Side-chain replacements in a minibinder against spermidine synthase

The target was spermidine synthase from Actinomycetota.

Target sequence: MEELRTLARHTGPHGELALRLRTGPDGEVHELVVDGAFAMDSRETASERRLAGLVAEHGALGRVLVGGLGLGYTATALLEAGAGRVEVVELEAALVRWAHEGVTPQLGALATHPRCRLHVDDVARWIATAEPGSLDAVVLDVDNGPDFLIHPGNAELYQTPRLAAALRLLRPGGVLVVWCQHRTPQLRERLSELGPTAEEVVPVEREGHRLEYALYTVRADPSGTAIVQP

Starting binder sequence: MTDKELAKLMIEAFKELSKKYDPKEVVKKLQKEVQKTDAKSYLDAYHMLQEFRQKIQENPEKSAKENLKELAELLEEFYKKV

Structure prediction before any mutation:
Amino acid sequence: MEELRTLARHTGPHGELALRLRTGPDGEVHELVVDGAFAMDSRETASERRLAGLVAEHGALGRVLVGGLGLGYTATALLEAGAGRVEVVELEAALVRWAHEGVTPQLGALATHPRCRLHVDDVARWIATAEPGSLDAVVLDVDNGPDFLIHPGNAELYQTPRLAAALRLLRPGGVLVVWCQHRTPQLRERLSELGPTAEEVVPVEREGHRLEYALYTVRADPSGTAIVQP
Amino acid sequence: MTDKELAKLMIEAFKELSKKYDPKEVVKKLQKEVQKTDAKSYLDAYHMLQEFRQKIQENPEKSAKENLKELAELLEEFYKKV
Repeated sequence: MEELRTLARHTGPHGELALRLRTGPDGEVHELVVDGAFAMDSRETASERRLAGLVAEHGALGRVLVGGLGLGYTATALLEAGAGRVEVVELEAALVRWAHEGVTPQLGALATHPRCRLHVDDVARWIATAEPGSLDAVVLDVDNGPDFLIHPGNAELYQTPRLAAALRLLRPGGVLVVWCQHRTPQLRERLSELGPTAEEVVPVEREGHRLEYALYTVRADPSGTAIVQP
Repeated sequence: MTDKELAKLMIEAFKELSKKYDPKEVVKKLQKEVQKTDAKSYLDAYHMLQEFRQKIQENPEKSAKENLKELAELLEEFYKKV
């Protein structure tokens, strides 16, 4: 028989943040719920590992900006793939505090990892103020995608001006990656207007249900100055 | 909350939401209600509903009436399972 226990809870003006532990015959699973929206669990991390693989395949594991901390699996996958520096920007101060307190082993390991730094900030503001051309990859993992926002204020992040700003942070040949809990054709279209875009579907099974997460990659122009002549 | 109470909550919410919203929005609102509970099977219910959202997206020719009928059947199946 499974047990479900709340390890940490925070209630603020943006709603409620809860970190839960599910314990059963098959072990322990951590679950993060943000203002009544399921954010993630530790049972299935295939899409985070595939995301890190995509960044690696593009040769973009130098300096990586990650929007969204969650339970830490995206940042951890990047570090395990060999990222030289991971900057994680998380809107919820309580989640960063819980990481520094070691509320879960994964978050605690991230908070003390020598190649990772956790920042309490709005990733949109971070993108607007960061030095252009300073990053190898930008990863947006802040919501379940534009069609199921965890934080309603993030709606603009998935619009063309903010996506373009994220791309301007990339070195030539860098990559922008966006995680979505399902295929998102309108986002794919907007990204395609900004650069070469690929969609990769990551099929997973959760509680016997077949789900398809989507990863969108957009490549920065490797030349930066190429102009197609008629 | 028990799993049976979760199942009843979804069925009752479905009856009211289906009067006002299209099927994708009904599913999204049910997912948000499920997450507010501490029922042990809340993730089962959430992911069941997410799978159904994917089916709606994959079958754009299916009418709203057909989608709502199938969603009602899905909720009844969940109720019987728990």

All structures, and all gains and losses in binding, were computational estimates rather than measurements.

With E51L introduced in binder helix 3, predicted affinity fell sharply relative to the parent, meaning the best design so far. E51 had packed against target H209 and hydrogen-bonded to both H209 and the R210 backbone. The variant could not be placed reliably on the target, probably because a leucine side chain can form neither bond.

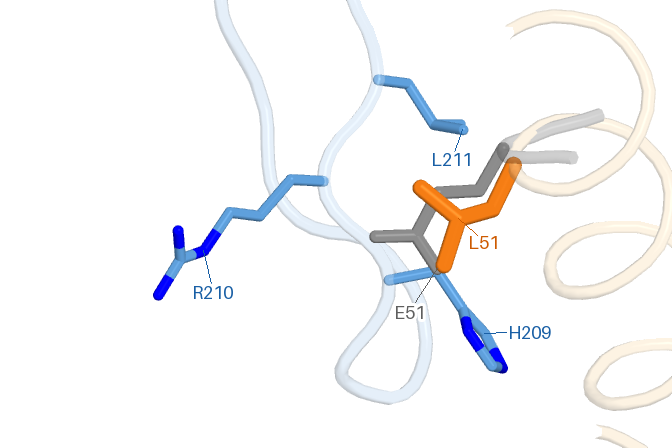
E51L is overlaid on the parent's pose near target H209, R210 and L211, with the old side chain gray, the new one orange and target residues blue. Each close-up shows one of several predicted models, with close polar atoms joined by dashes; the description keeps to bonds found in a majority of the models.

L43E, also in helix 3, was predicted to weaken binding greatly. L43 had rested against target E31 and F38, and no dependable binding mode emerged with glutamate there. Placing a negative charge beside an acid and an aromatic ring was the likely cost.

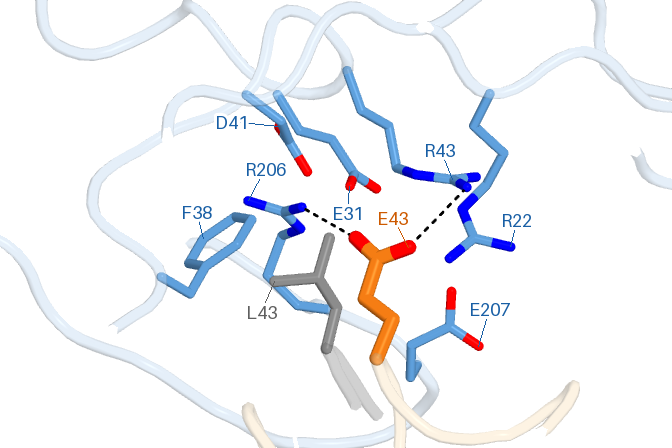
L43E is shown with target R22, E31, F38 and their neighbors.

The helix 3 variant E58D looked like an improvement in the predictions and became the parent. E58 had sat near the like charge of target E212. Aspartate, one methylene shorter, remained near E212 but formed a salt bridge with target R183, which plausibly explained the gain. Binder Q57 also acquired a hydrogen bond to target H182.

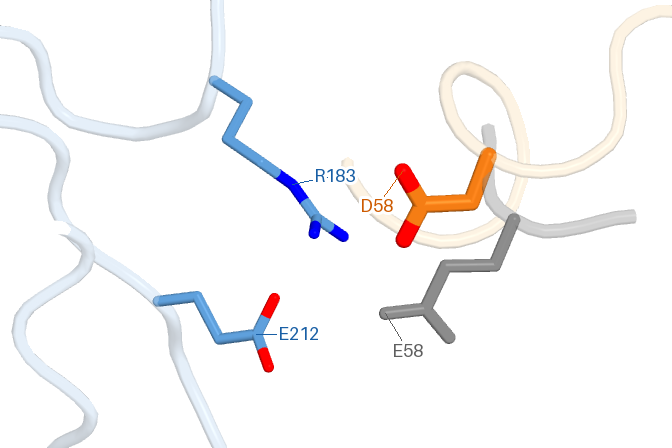
E58D is shown with target R183 and E212.

Carrying Y46D in helix 3, the binder was expected to bind far more weakly than its new parent. The ring of Y46 had lain against target F38, whereas the variant had no convincing fit. A small, charged aspartate was presumably a poor substitute for that aromatic surface.

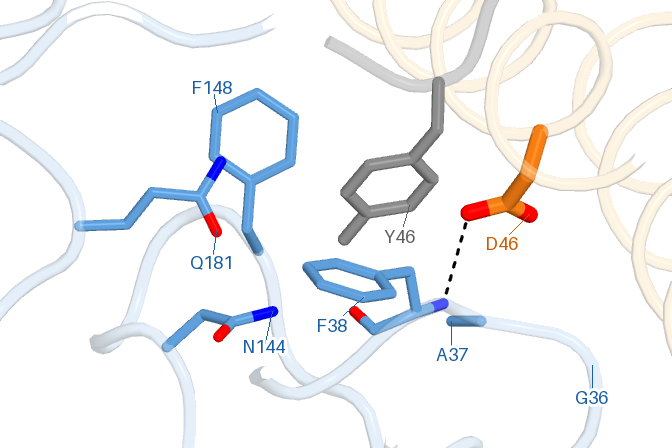
Y46D is shown with target F38, F148, Q181 and nearby residues.

D58L counted as a heavy loss for predicted binding. Leucine could not keep aspartate's salt bridge to target R183, and the binder's placement became uncertain. Since E58 had supported an interface without that bridge, putting a hydrophobic group in charged surroundings may have added to the penalty.

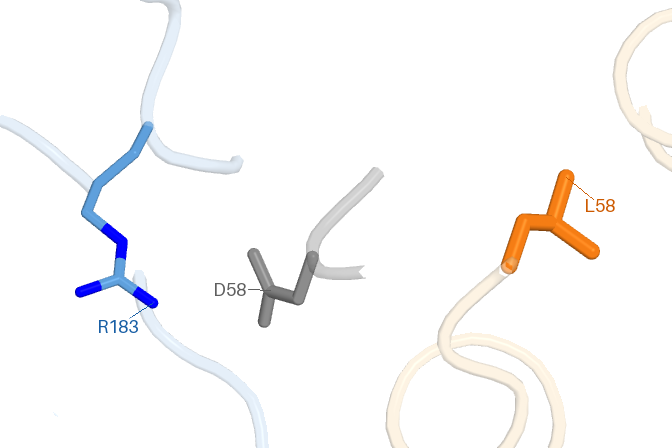
D58L is overlaid on the parent's pose beside target R183.

With D58Y introduced instead, computed affinity again dropped steeply, and no reliable complex was obtained. Tyrosine can form hydrogen bonds, but its bulky, neutral ring was apparently ill suited to the site where aspartate had paired with target R183.

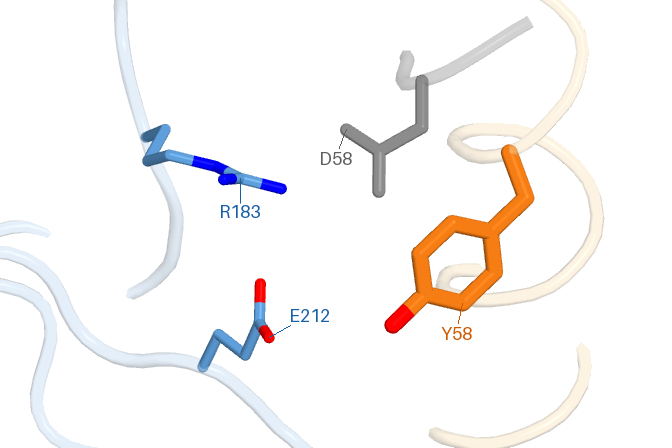
D58Y is overlaid on the parent's pose near target R183 and E212.

In the calculations, Q50D in helix 3 weakened binding severely. In the parent, Q50 hydrogen-bonded to target Q181 and packed against Q181 and L211. The variant's contacts could not be assigned, but aspartate probably reached less far while bringing a charge close to the nonpolar L211.

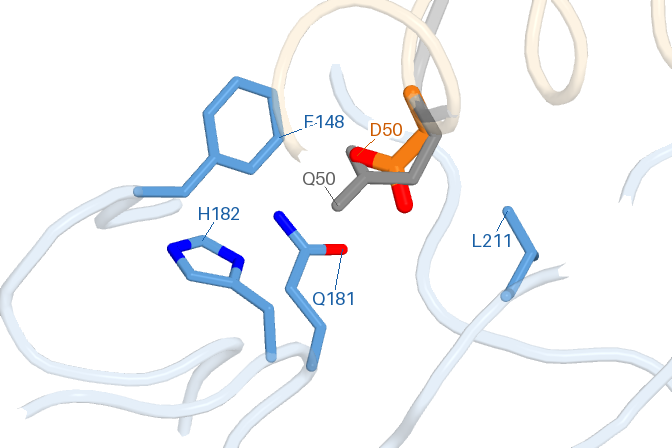
Q50D is overlaid on the parent's pose among target F148, Q181, H182 and L211.

The more conservative Q50N also looked like a large step backward in predicted binding, with no trustworthy placement. Asparagine retains glutamine's neutral amide on a shorter chain. Together, the two replacements suggested that position 50 needed glutamine's length to reach target Q181 and L211, and that charge alone was not the problem.

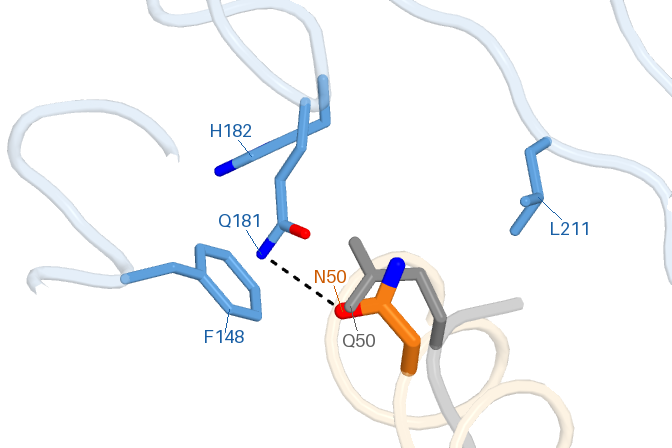
Q50N is shown with target F148, Q181, H182 and L211.

Carrying Q54V, one helical turn further along, the design was modelled as a much weaker binder than the parent. Q54 had lain against target E212 and hydrogen-bonded to its backbone, while the variant found no clear orientation. Valine is short, nonpolar and less favorable in helices, and any of these properties could have contributed.

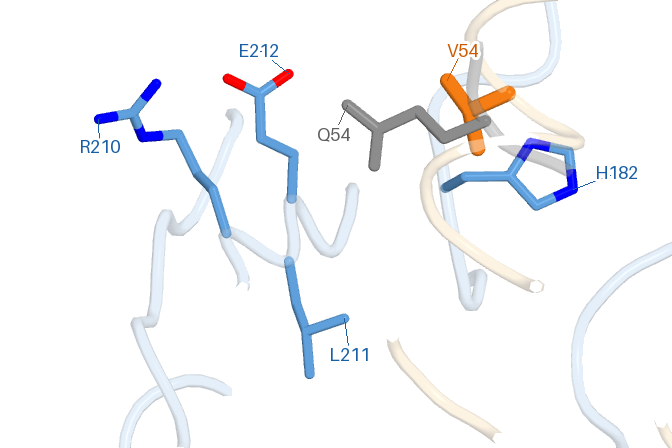
Q54V is shown with target H182, R210, L211 and E212.

D58P ranked as a major loss for predicted binding and left the complex poorly defined. Proline removed the carboxylate that had paired with target R183 and, lacking a backbone amide hydrogen, may also have disturbed helix 3. Of the residues tried here, only the two acids supported a defined interface.

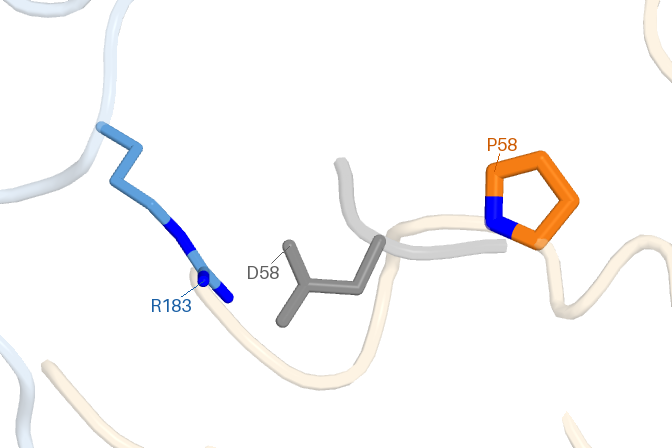
D58P is overlaid on the parent's pose beside target R183.

With H47F introduced in helix 3, predicted affinity rose substantially. H47 had packed against target R206, H209 and L211 and hydrogen-bonded to E207. Phenylalanine gave up that bond but kept the packing and extended it to target F38 and E207, suggesting that a larger, nonpolar ring filled this site better.

In binder helix 2, K28, K32 and Q35 gained hydrogen bonds to the backbones of target D147, L149 and F38, respectively. Binder D44 and Q50 lost packing against target E207 and Q181, and binder Q57 lost its bond to target H182. The variant, now carrying E58D and H47F, became the parent.

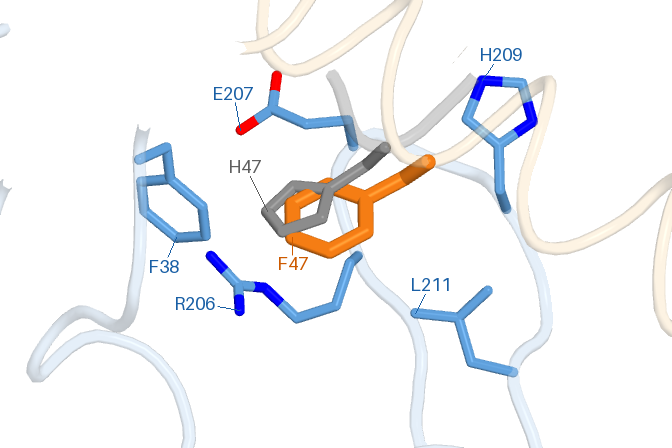
H47F is shown with target F38, R206, E207, H209 and L211.

D44H, early in helix 3, was predicted to weaken binding greatly. D44 had hydrogen-bonded to target H209 through both its side chain and its backbone. Histidine instead leaned against H209 and bonded to the target's E207 backbone, while binder K32 and Q35 lost contacts in helix 2. The paired bonds of aspartate therefore seemed to help seat the whole binder.

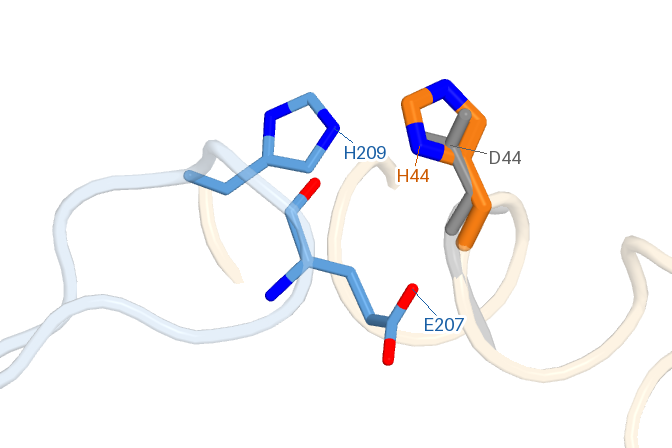
D44H is shown with target E207 and H209.

The helix 2 variant K32V looked like a step backward in the predictions. K32 had packed against target F148 and hydrogen-bonded to the L149 backbone, whereas valine only grazed target G36. Binder Y42 gained a bond to target R22, but it and binder Y46 each lost an aromatic contact. Valine probably lacked the reach and polar tip useful here.

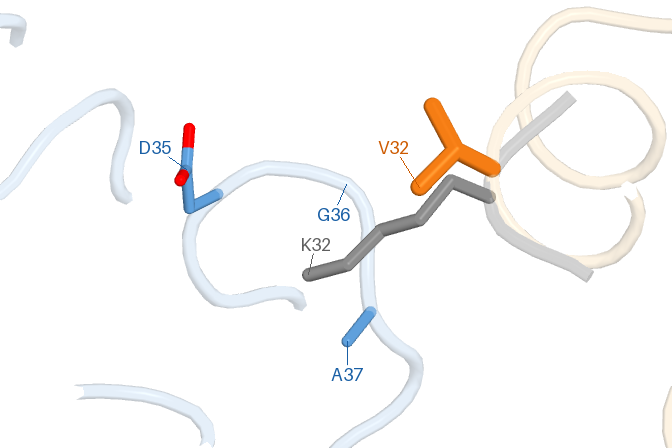
K32V is shown near target D35, G36 and A37, with the parent overlaid on the variant's pose.

Carrying K28F in helix 2, the binder was expected to bind more weakly than the parent. Phenylalanine preserved lysine's packing against target F148 but not its hydrogen bond to the D147 backbone. Binder Q31 and K32 also lost contact with F148, and K32 lost its bond to target L149. An aromatic pairing apparently could not repay these losses.

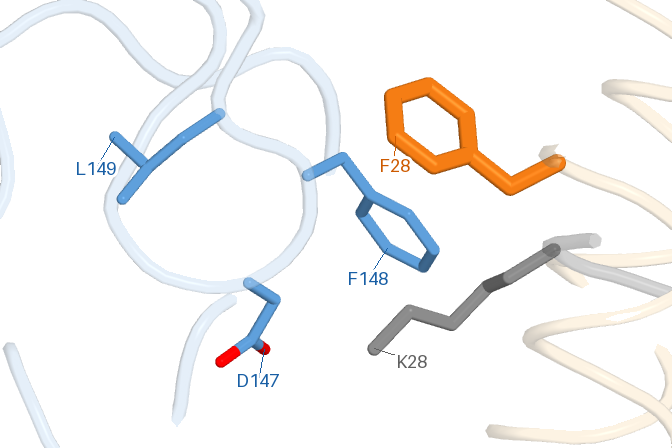
K28F is shown with target D147, F148 and L149.

Q35M, also in helix 2, counted as a gain for predicted binding and was carried forward. Q35 had contacted target A37 and F38 and hydrogen-bonded to the F38 backbone. Methionine gave up this bonding and packed against target V33 and F38, a hydrophobic patch that likely suited its flexible, nonpolar chain.

Neighboring changes may have contributed. Binder K24 gained a bond to the target's D147 backbone, binder K28 moved from target D147 and F148 to the L149 backbone, and binder K32 formed a salt bridge with target D35.

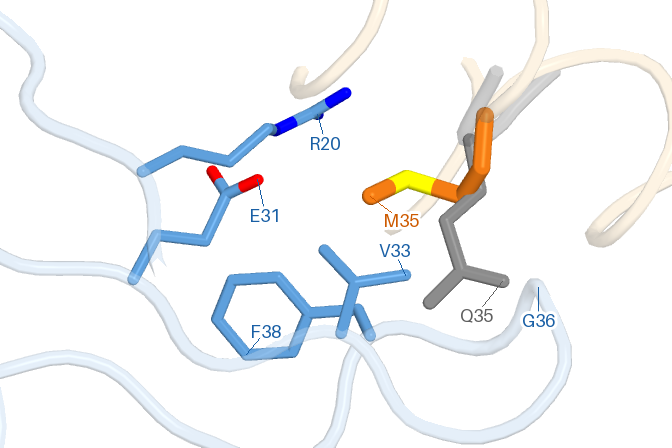
Q35M is shown near target V33, G36 and F38, with the parent overlaid on the variant's pose.

With L43E introduced into this parent, predicted affinity fell, though less steeply than in the starting design. Leucine had packed against target R22, F38 and E207. Glutamate kept the E207 contact and formed salt bridges with target R22, R43 and R206, but also lay near the target acids E31, D41 and E207. Repulsion and lost packing against F38 probably outweighed the new bridges.

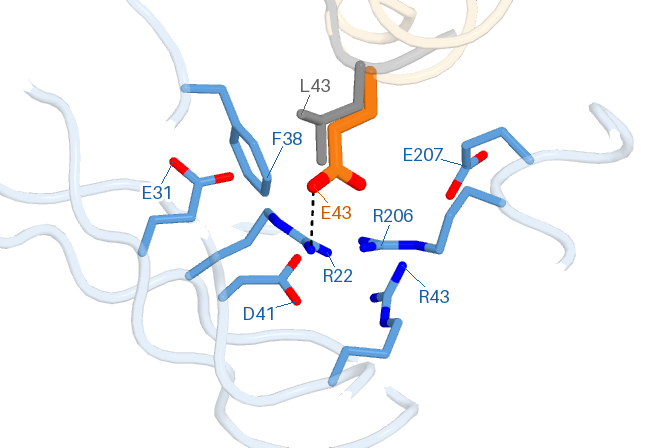
L43E is shown with target R22, E31, F38, D41, R43, R206 and E207.

The best design overall combined E58D, H47F and Q35M. It had a confidently modelled interface and was predicted to bind far better than the starting design.

Final binder sequence: MTDKELAKLMIEAFKELSKKYDPKEVVKKLQKEVMKTDAKSYLDAYFMLQEFRQKIQDNPEKSAKENLKELAELLEEFYKKV

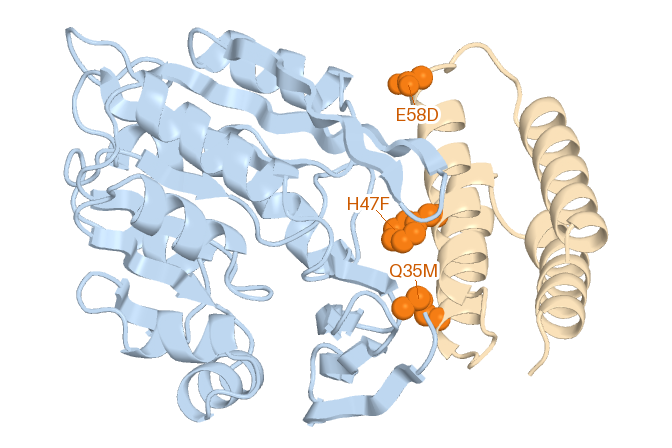
The final complex is shown with the target pale blue, the binder pale orange and the side chains that differ from the start as orange spheres.

For this target, the predictions favored a hydrophobic cluster around target F38, built from binder M35, L43, Y46 and F47. Around it they favored polar binder residues of suitable length: D44 and E51 for target H209, Q50 for target Q181, Q54 for the backbone around target E212, and D58 for target R183. Lysines at binder positions 28 and 32 were preferred to the nonpolar alternatives tried. The changes to avoid, by these predictions, were acids at 43 or 46, shorter side chains at 50, histidine at 44, hydrophobic replacements at 51, 54 or 58, and proline at 58.